# Antibody Fv variants against bacterial cytidine deaminase

The target was a bacterial cytidine deaminase, an enzyme that converts cytidine to uridine. The site combined its N-terminal segment and the following helix with a nearby acidic loop and neighbouring strands.

Target sequence: MIKISDKVLGSLKEAARQAAQNAYAPYSNFSVGAALLTEDDVIYVGCNVENASFGLTNCAERTALYSAVADGRGRGDFLALLLYTPSAALHSPCGACRQVLAEFLAAESLVYSTCDTDETLVWHMDELLPDLFEMPVADEV

Starting Fv: VH: QVQLVQSGAEVKKPGASVKVSCKASGYTFTDHYIHWVRQAPGQGLEWMGYIDPEKGTAKYNEKFKGKATMTSDTSASTAYMELSSLRSDDTAVYYCARDSDDYNALAYWGQGTTVTVSS VL: DIVMTQSPSTLSASVGDRVTITCKASQSIILSLAWYQQKPGKAPKLLISDADDLESGVPSRFSGSGSGTEFTLTISSLQPDDFATYFCQQTTFKSFTFGQGTKLEIK

Predicted starting complex, target first:
Amino acid sequence: MIKISDKVLGSLKEAARQAAQNAYAPYSNFSVGAALLTEDDVIYVGCNVENASFGLTNCAERTALYSAVADGRGRGDFLALLLYTPSAALHSPCGACRQVLAEFLAAESLVYSTCDTDETLVWHMDELLPDLFEMPVADEV
Amino acid sequence: QVQLVQSGAEVKKPGASVKVSCKASGYTFTDHYIHWVRQAPGQGLEWMGYIDPEKGTAKYNEKFKGKATMTSDTSASTAYMELSSLRSDDTAVYYCARDSDDYNALAYWGQGTTVTVSS
Amino acid sequence: DIVMTQSPSTLSASVGDRVTITCKASQSIILSLAWYQQKPGKAPKLLISDADDLESGVPSRFSGSGSGTEFTLTISSLQPDDFATYFCQQTTFKSFTFGQGTKLEIK
């Protein structure tokens, strides 16, 4: 049972809020920050980086994850991901981002959505993407 | 009220094994981890690992992988730790402890089990 | 692993004194730090969770502070019951490492 206290969540939210200030979102004006927490309390941050070709836009949660992997982190190293949106509305990760997160976050890892209010949504990773696509394991010959 | 009651003291010879029990009461056993902590005579506290009774999975301090095996029996509300291939430097008090309701800190402790390994 | 270093190892003080014990982590642990008191022959007792959250039933003369890598336990006015060994513990899921302990003795 993973517990993330309100004070640690506050630290994650502040890190995500700061990252959202750096978002490159000229096309949507919709900034998102992400904070990814490791098992040893290291925080990796990300923000959305848009592209004129919308299919090339990179979401905040993927940016945070990719920076963690570039720093040597791998599967099973992550306790939680927190998303922050500077608005009154909460958002969930998109379907592509859920697949990317599920590759690295364990089934019991926590995903939070936060905004400028005190409202919070929380999921286990396996609630966001039940029946995860996994590459079939080849049988031994 | 939360209570952890451990099995009694053990005296073992080098090479033997020992299994320490920790019976929990006063809460839903599967809602919390059970940690194991050792304290050698005159020494500090050393975290050994925990068991997740809901999933039946354990996480170990790397130092104790292969030495300690942590399990649980949910029907008995009991956690176990087995130490194999005992050496004289395994002589210690072994505690079980439960995490807090709101934090990962260890709020509830068993009374400790003294394991003595001597030839 | 995350190494927790306490200072001092031994502290002599008198009833009524204010004492401070320091705990340093080898990397940032945000607020994931607990403090314990242990008396001879007894199990440790949790005093403080998450750096500064006092456990229920612990006297208000105990307080904690710090974040990141440096943390302190303060006892504002020592009582006879407070002479014991104190441990910090990082409570990250990596390894839950304890400090080596600080023995608080009567002067």
């Amino acid at each position: 049972m993973i517990k993330i206290s309100d004070k640690v969540l506050g630290s994650l939210k502040e890190a995500a809020r700061q990252a959202a200030q750096n978002a490159y979102a000229p096309y949507s004006n919709f900034s998102v920050g992400a904070a990814l927490l490791t098992e040893d309390d290291v925080i990796y941050v990300g923000c959305n980086v848009e592209n004129a070709s919308f299919g090339l836009t990179n979401c905040a949660e993927r940016t945070a994850l990719y920076s963690a992997v570039a720093d040597g982190r791998g599967r099973g190293d992550f306790l939680a991901l927190l998303l922050y949106t500077p608005s009154a509305a909460l958002h969930s990760p998109c379907g592509a981002c859920r697949q990317v997160l599920a590759e690295f976050l364990a089934a019991e890892s926590l995903v939070y959505s936060t905004c400028d209010t005190d409202e919070t949504l929380v999921w286990h990773m396996d609630e966001l993407l039940p029946d995860l696509f996994e590459m079939p394991v080849a049988d031994e010959v | 009220q939360v209570q952890l009651v451990q099995s009694g003291a053990e005296v073992k010879k080098p090479g033997a094994s020992v299994k320490v029990s920790c019976k929990a009461s006063g809460y839903t056993f599967t809602d919390h981890y059970i940690h194991w902590v050792r304290q050698a005579p005159g020494q500090g506290l050393e975290w050994m690992g925990y068991i997740d009774p809901e999933k039946g999975t354990a996480k170990y301090n790397e130092k104790f992988k292969g030495k300690a095996t942590m399990t649980s029996d949910t029907s008995a509300s009991t956690a176990y730790m087995e130490l194999s291939s005992l050496r004289s430097d395994d002589t210690a008090v072994y505690y079980c402890a439960r995490d807090s309701d709101d934090y990962n800190a260890l709020a509830y402790w068993g009374q400790g089990t003294t394991v003595t390994v001597s030839s | 692993d995350i190494v927790m270093t306490q200072s001092p190892s031994t502290l002599s003080a008198s009833v009524g004194d204010r004492v401070t014990i320091t705990c340093k982590a080898s990397q940032s642990i945000i607020l994931s730090l607990a403090w314990y008191q242990q008396k001879p022959g007894k199990a440790p007792k949790l005093l403080i969770s998450d750096a500064d959250d006092l456990e229920s039933g612990v006297p208000s003369r105990f307080s904690g502070s710090g974040s990141g890598t440096e943390f302190t336990l303060t006892i504002s006015s020592l009582q006879p019951d407070d002479f014991a060994t104190y441990f910090c513990q990082q409570t990250t899921f990596k390894s839950f490492t304890f400090g080596q302990g600080t023995k608080l003795e009567i002067k």

All structures and binding outcomes described here were predicted by computation rather than measured in a laboratory. Antibody residues are labelled heavy or light and numbered sequentially along each chain; residues without a chain label belong to the target. Each round was compared with the baseline, the best design up to that point.

## Round 1: light I30Y + light T92R

Light I30Y + light T92R ranked far lower than the starting design. Light I30 had rested against target D41 and I43, and light T92 against D40 and D41. The variant could not be placed reliably on the target. Arginine might seem suited to the acidic loop, but both replacements were bulkier, and either may have crowded it.

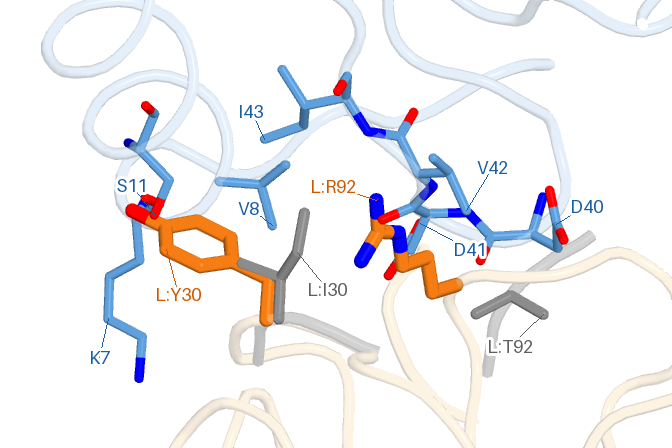
Light I30Y + light T92R overlaid on the baseline pose near target V8, D40, D41 and I43, with old side chains gray, new ones orange and target residues blue. Dashes in these pictures mark polar contacts in a single prediction; the description keeps to bonds found in a majority of the models.

## Round 2: heavy S100R + heavy D101A

Heavy S100R + heavy D101A made a much poorer predicted binder. The backbone of heavy S100 had hydrogen-bonded to target K3, which heavy D101 only grazed. No dependable binding geometry emerged for the variant. Adding a positive charge and removing a negative one beside a lysine plausibly caused repulsion.

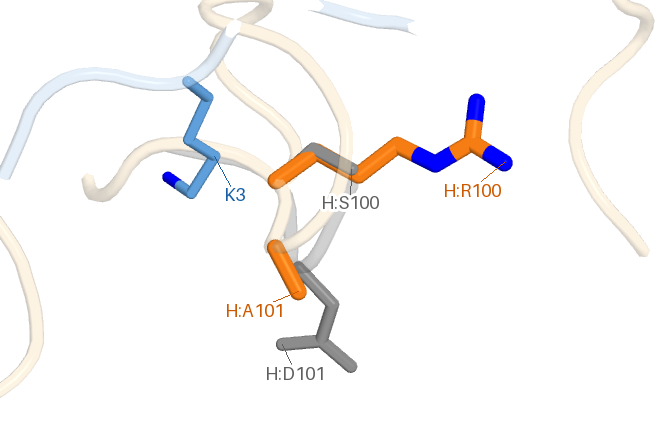
Heavy S100R + heavy D101A overlaid on the baseline pose beside target K3.

## Round 3: heavy S100T + heavy A107E + light L31V

Heavy S100T + heavy A107E + light L31V ranked higher and became the baseline. Light V31 lay against target K7 as the leucine had. Heavy T100 lacked the serine's backbone hydrogen bond to K3 in this model, and heavy position 107 had no lasting target contact before or after.

Elsewhere, light K94 gained packing against E39. Heavy Y33 lost its packing on M1, heavy D99 its salt bridge to K3, and heavy N104 its hydrogen bond to the K3 backbone. These contacts did not explain the improvement, and no single mutation could be credited.

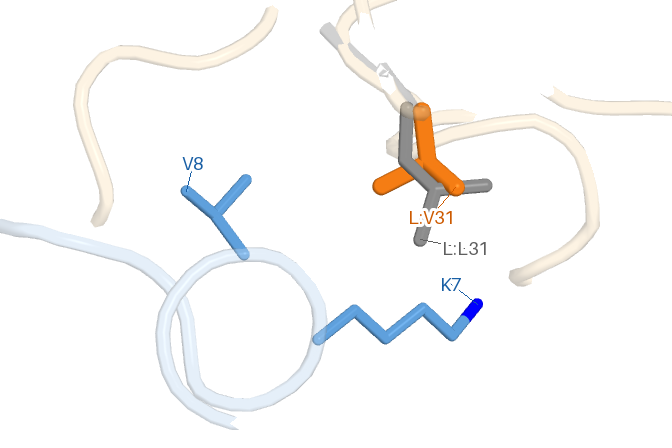
Light L31V with target K7 and V8.

## Round 4: light I29L

Light I29L left the ranking about the same and was not kept. Isoleucine and leucine both only brushed target D41, consistent with a conservative swap at a position contributing little direct contact.

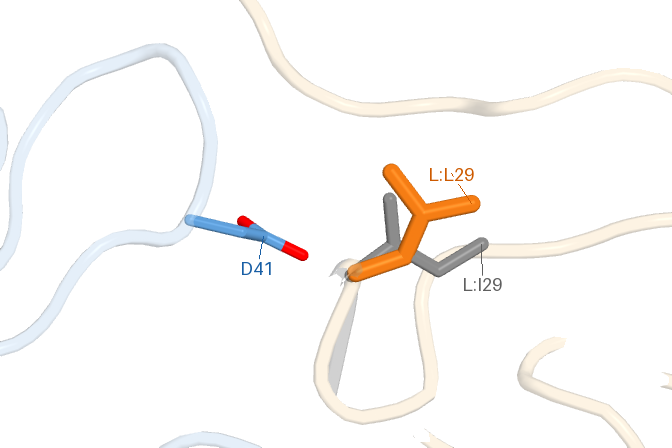
Light I29L beside target D41.

## Round 5: light S32Y

With light S32Y, the design ranked far lower. The serine had hydrogen-bonded to target D41, whereas the tyrosine variant had no convincing bound arrangement. Tyrosine also carries a hydroxyl, but at the end of a large ring, so this position probably needed a hydroxyl close to the backbone.

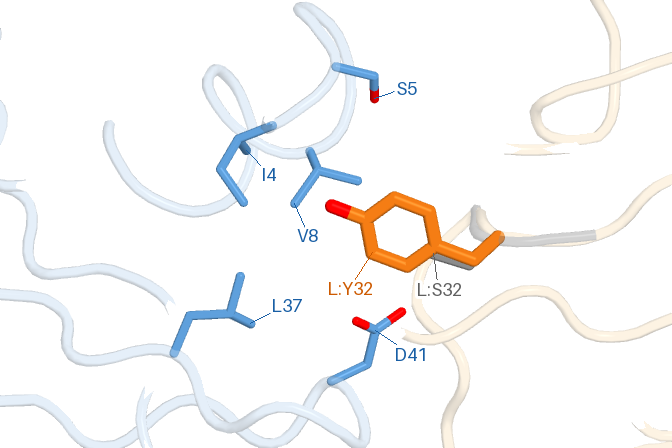
Light S32Y overlaid on the baseline pose among target I4, S5, V8, L37 and D41.

## Round 6: light S28F + light S32D + light D53T

Light S28F + light S32D + light D53T was a far poorer predicted binder. Light S28 had only skimmed target D40 and D41, but light S32 had hydrogen-bonded to D41 and light D53 had formed a salt bridge with K7. The variant's placement was uncertain. Setting an acid beside D41 and removing one from K7 were both plausible causes.

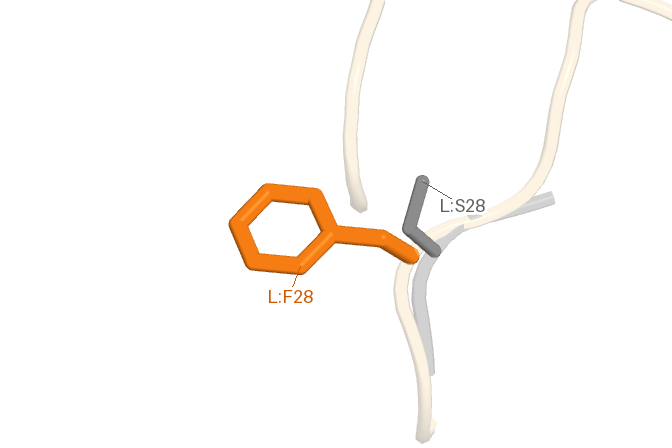
Light S28F overlaid on the baseline pose, with no target residue near enough to draw.

## Round 7: heavy L106F

Heavy L106F gave a better predicted binder and was carried forward. Neither leucine nor phenylalanine made sustained contact with the target. However, heavy Y33 regained its packing against target M1, heavy D52 also settled against M1, and the salt bridge from heavy D99 to K3 returned. The larger side chain may have acted indirectly, supporting the heavy-chain loops facing the target's N-terminus.

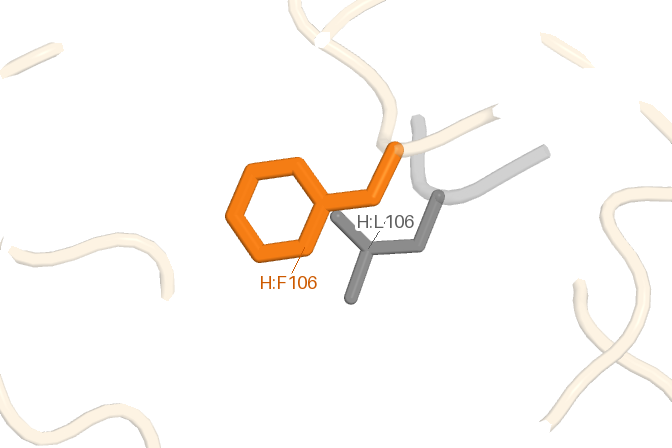
Heavy L106F, with no target residue close enough to show.

## Round 8: heavy K59H + heavy N104E

Heavy K59H + heavy N104E ranked far below the baseline. In that baseline, heavy K59 formed a salt bridge with target E39, and heavy N104 again hydrogen-bonded to the K3 backbone. The variant's contacts could not be assigned with confidence. Histidine, shorter and mostly neutral, was probably a poor partner for E39, although the new glutamate may also have contributed.

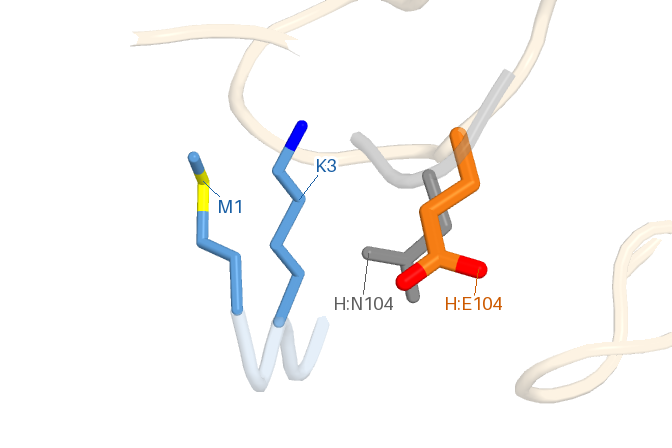
Heavy N104E with target M1 and K3.

## Round 9: heavy I34M + heavy D52N + light F96A

Heavy I34M + heavy D52N + light F96A ranked about level with the baseline and was not adopted. Heavy N52 lost the aspartate's contact with target M1, while the other two positions had no persistent target contact in either form. The hydrogen bond from heavy N104 to K3 and the packing of light D50 against K7 also disappeared. These contacts were apparently dispensable, or their loss was offset.

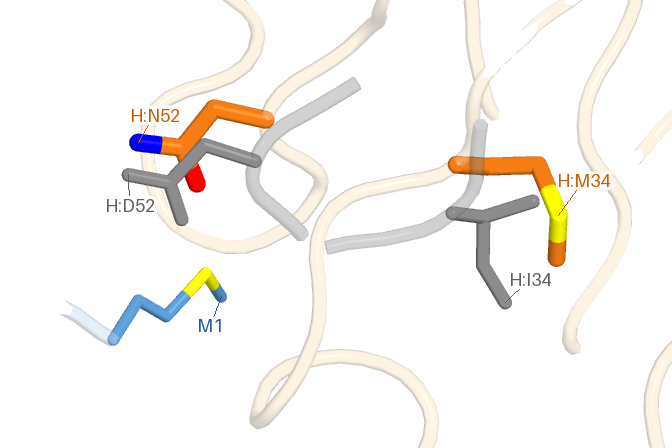
Heavy D52N + heavy I34M with target M1.

## Round 10: heavy T30M + light Q27K + light S32N

Heavy T30M + light Q27K + light S32N produced a much poorer predicted binder. Heavy T30 had made only glancing contact with target M1. Light Q27 had hydrogen-bonded to both the backbone and side chain of D40, and light S32 to D41. The variant yielded no trustworthy complex. Lysine complements an acidic loop in charge and asparagine is polar, but they may not have reproduced the geometry of those bonds.

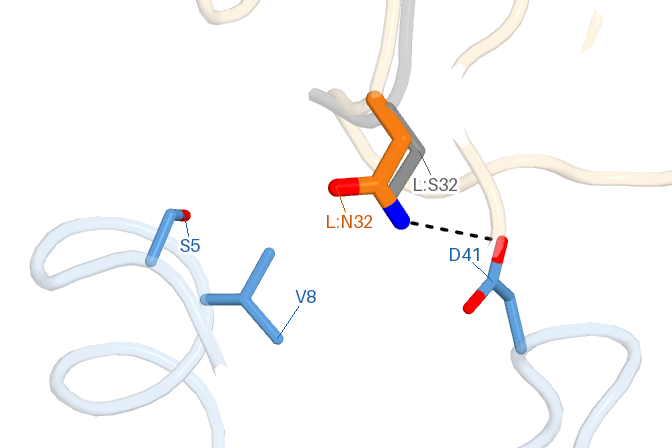
Light S32N with target S5, V8 and D41.

## Round 11: heavy Y33F + light F96R

Heavy Y33F + light F96R ranked higher, and both mutations entered the baseline. Heavy F33 lay against target M1 as the tyrosine had, suggesting that the ring sufficed without its hydroxyl. Light position 96 made no steady contact as either residue, and heavy N104 lost its hydrogen bond to K3. The contacts did not account for the gain or show which mutation supplied it.

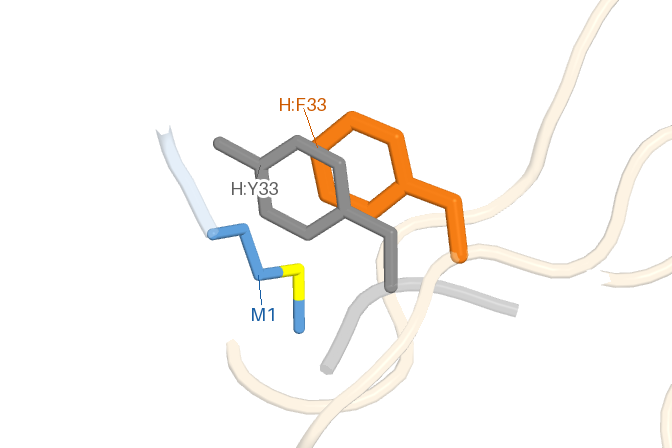
Heavy Y33F beside target M1.

## Round 12: heavy D101L

Heavy D101L was a poorer predicted binder. The aspartate had touched target K3 lightly, and the leucine made only marginal contact with M1, I2 and K3. Meanwhile, K3 lost its salt bridge with heavy D99 and its hydrogen bonds to the backbones of heavy T100 and heavy Y103, all present in this baseline. The aspartate may have helped hold this loop around the lysine, which would also fit round 2.

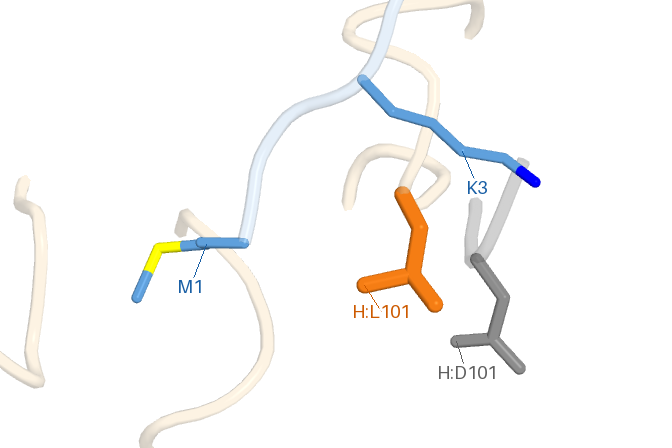
Heavy D101L with target M1 and K3.

## Round 13: heavy D31S + light S32G + light D50E

The variant carrying heavy D31S + light S32G + light D50E ranked far lower. Heavy D31 had scarcely reached target M1, whereas light S32 had hydrogen-bonded to D41. Light D50 had hydrogen-bonded to S5 and held K7 through packing and a backbone hydrogen bond. No reliable pose was found for the variant. Glycine removed the hydroxyl facing D41, and the longer glutamate may have fitted poorly against S5; either could have caused the drop.

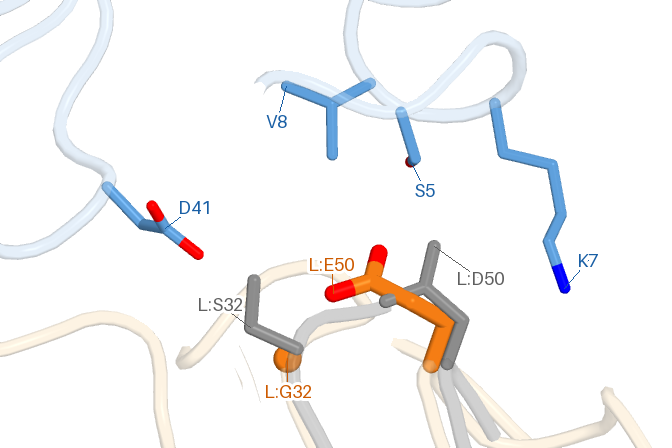
Light D50E + light S32G overlaid on the baseline pose near target S5, K7, V8 and D41.

## Round 14: light D53Y + light T92N + light F93Y

Light D53Y + light T92N + light F93Y was a far poorer predicted binder. Light Y53 lost the salt bridge to target K7, and light N92 lay against E39 and D40 instead of D40 and D41. Light Y93 kept the phenylalanine's contacts with I2, E39 and L79 and added a hydrogen bond to the K3 backbone. Light I30 also lost its packing against V8. The missing charge pair and shifted packing probably outweighed the new bond, though the mutations were not tested separately.

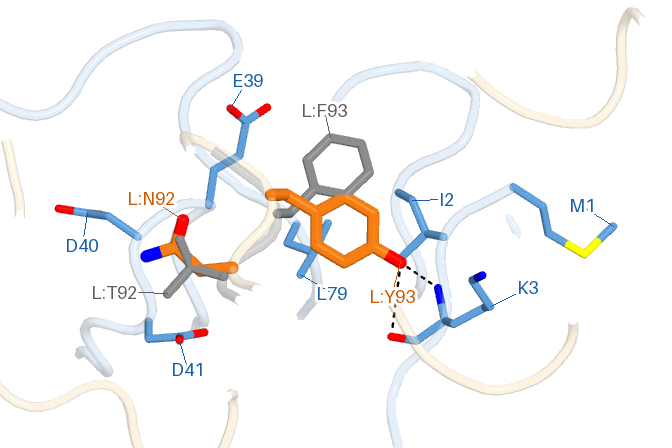
Light F93Y + light T92N with target I2, K3, E39, D40, D41 and L79.

## The resulting design

The round 11 design was the best overall and ranked far higher than the start. It carried heavy Y33F + S100T + L106F + A107E and light L31V + F96R, and its interface was predicted with confidence.

Final Fv: VH: QVQLVQSGAEVKKPGASVKVSCKASGYTFTDHFIHWVRQAPGQGLEWMGYIDPEKGTAKYNEKFKGKATMTSDTSASTAYMELSSLRSDDTAVYYCARDTDDYNAFEYWGQGTTVTVSS VL: DIVMTQSPSTLSASVGDRVTITCKASQSIIVSLAWYQQKPGKAPKLLISDADDLESGVPSRFSGSGSGTEFTLTISSLQPDDFATYFCQQTTFKSRTFGQGTKLEIK

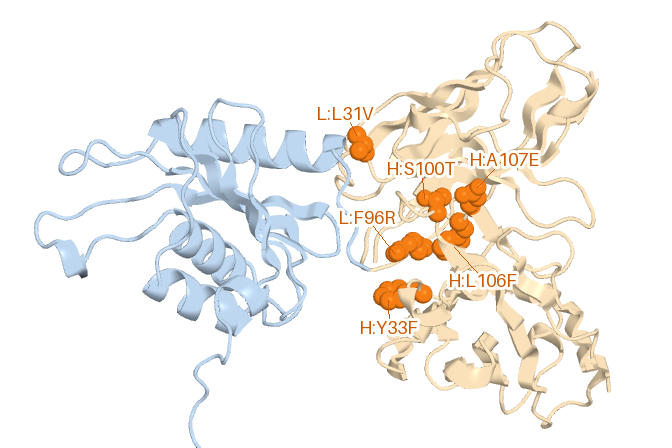
The whole final complex, with the target pale blue, the Fv pale orange and side chains that differ from the start as orange spheres.

## What this target wants from a binder

The predictions favored acids facing the target's lysines: heavy D99 at K3, and light D52 and light D53 at K7, with light D50 also bonding to S5. Heavy D101 was preferred to leucine despite little direct contact. At the acidic loop, they favored neutral hydrogen-bonding side chains, light Q27 at D40 and the small light S32 at D41. The backbones of light F93 and light K94 bonded to that of E39, while heavy K55 paired with E108.

Hydrophobic packing came from heavy F33 on M1, light I30 on V8 and I43, and light F93 on I2 and L79. Phenylalanine was also favored at heavy position 106, apparently as indirect support.

The predictions argued against bulk at light position 32, and every variant replacing that serine ranked far lower. Mostly on the evidence of combined mutations, they also discouraged removing acids near K3 or K7, and trading fitted contacts at the acidic loop for positive charge.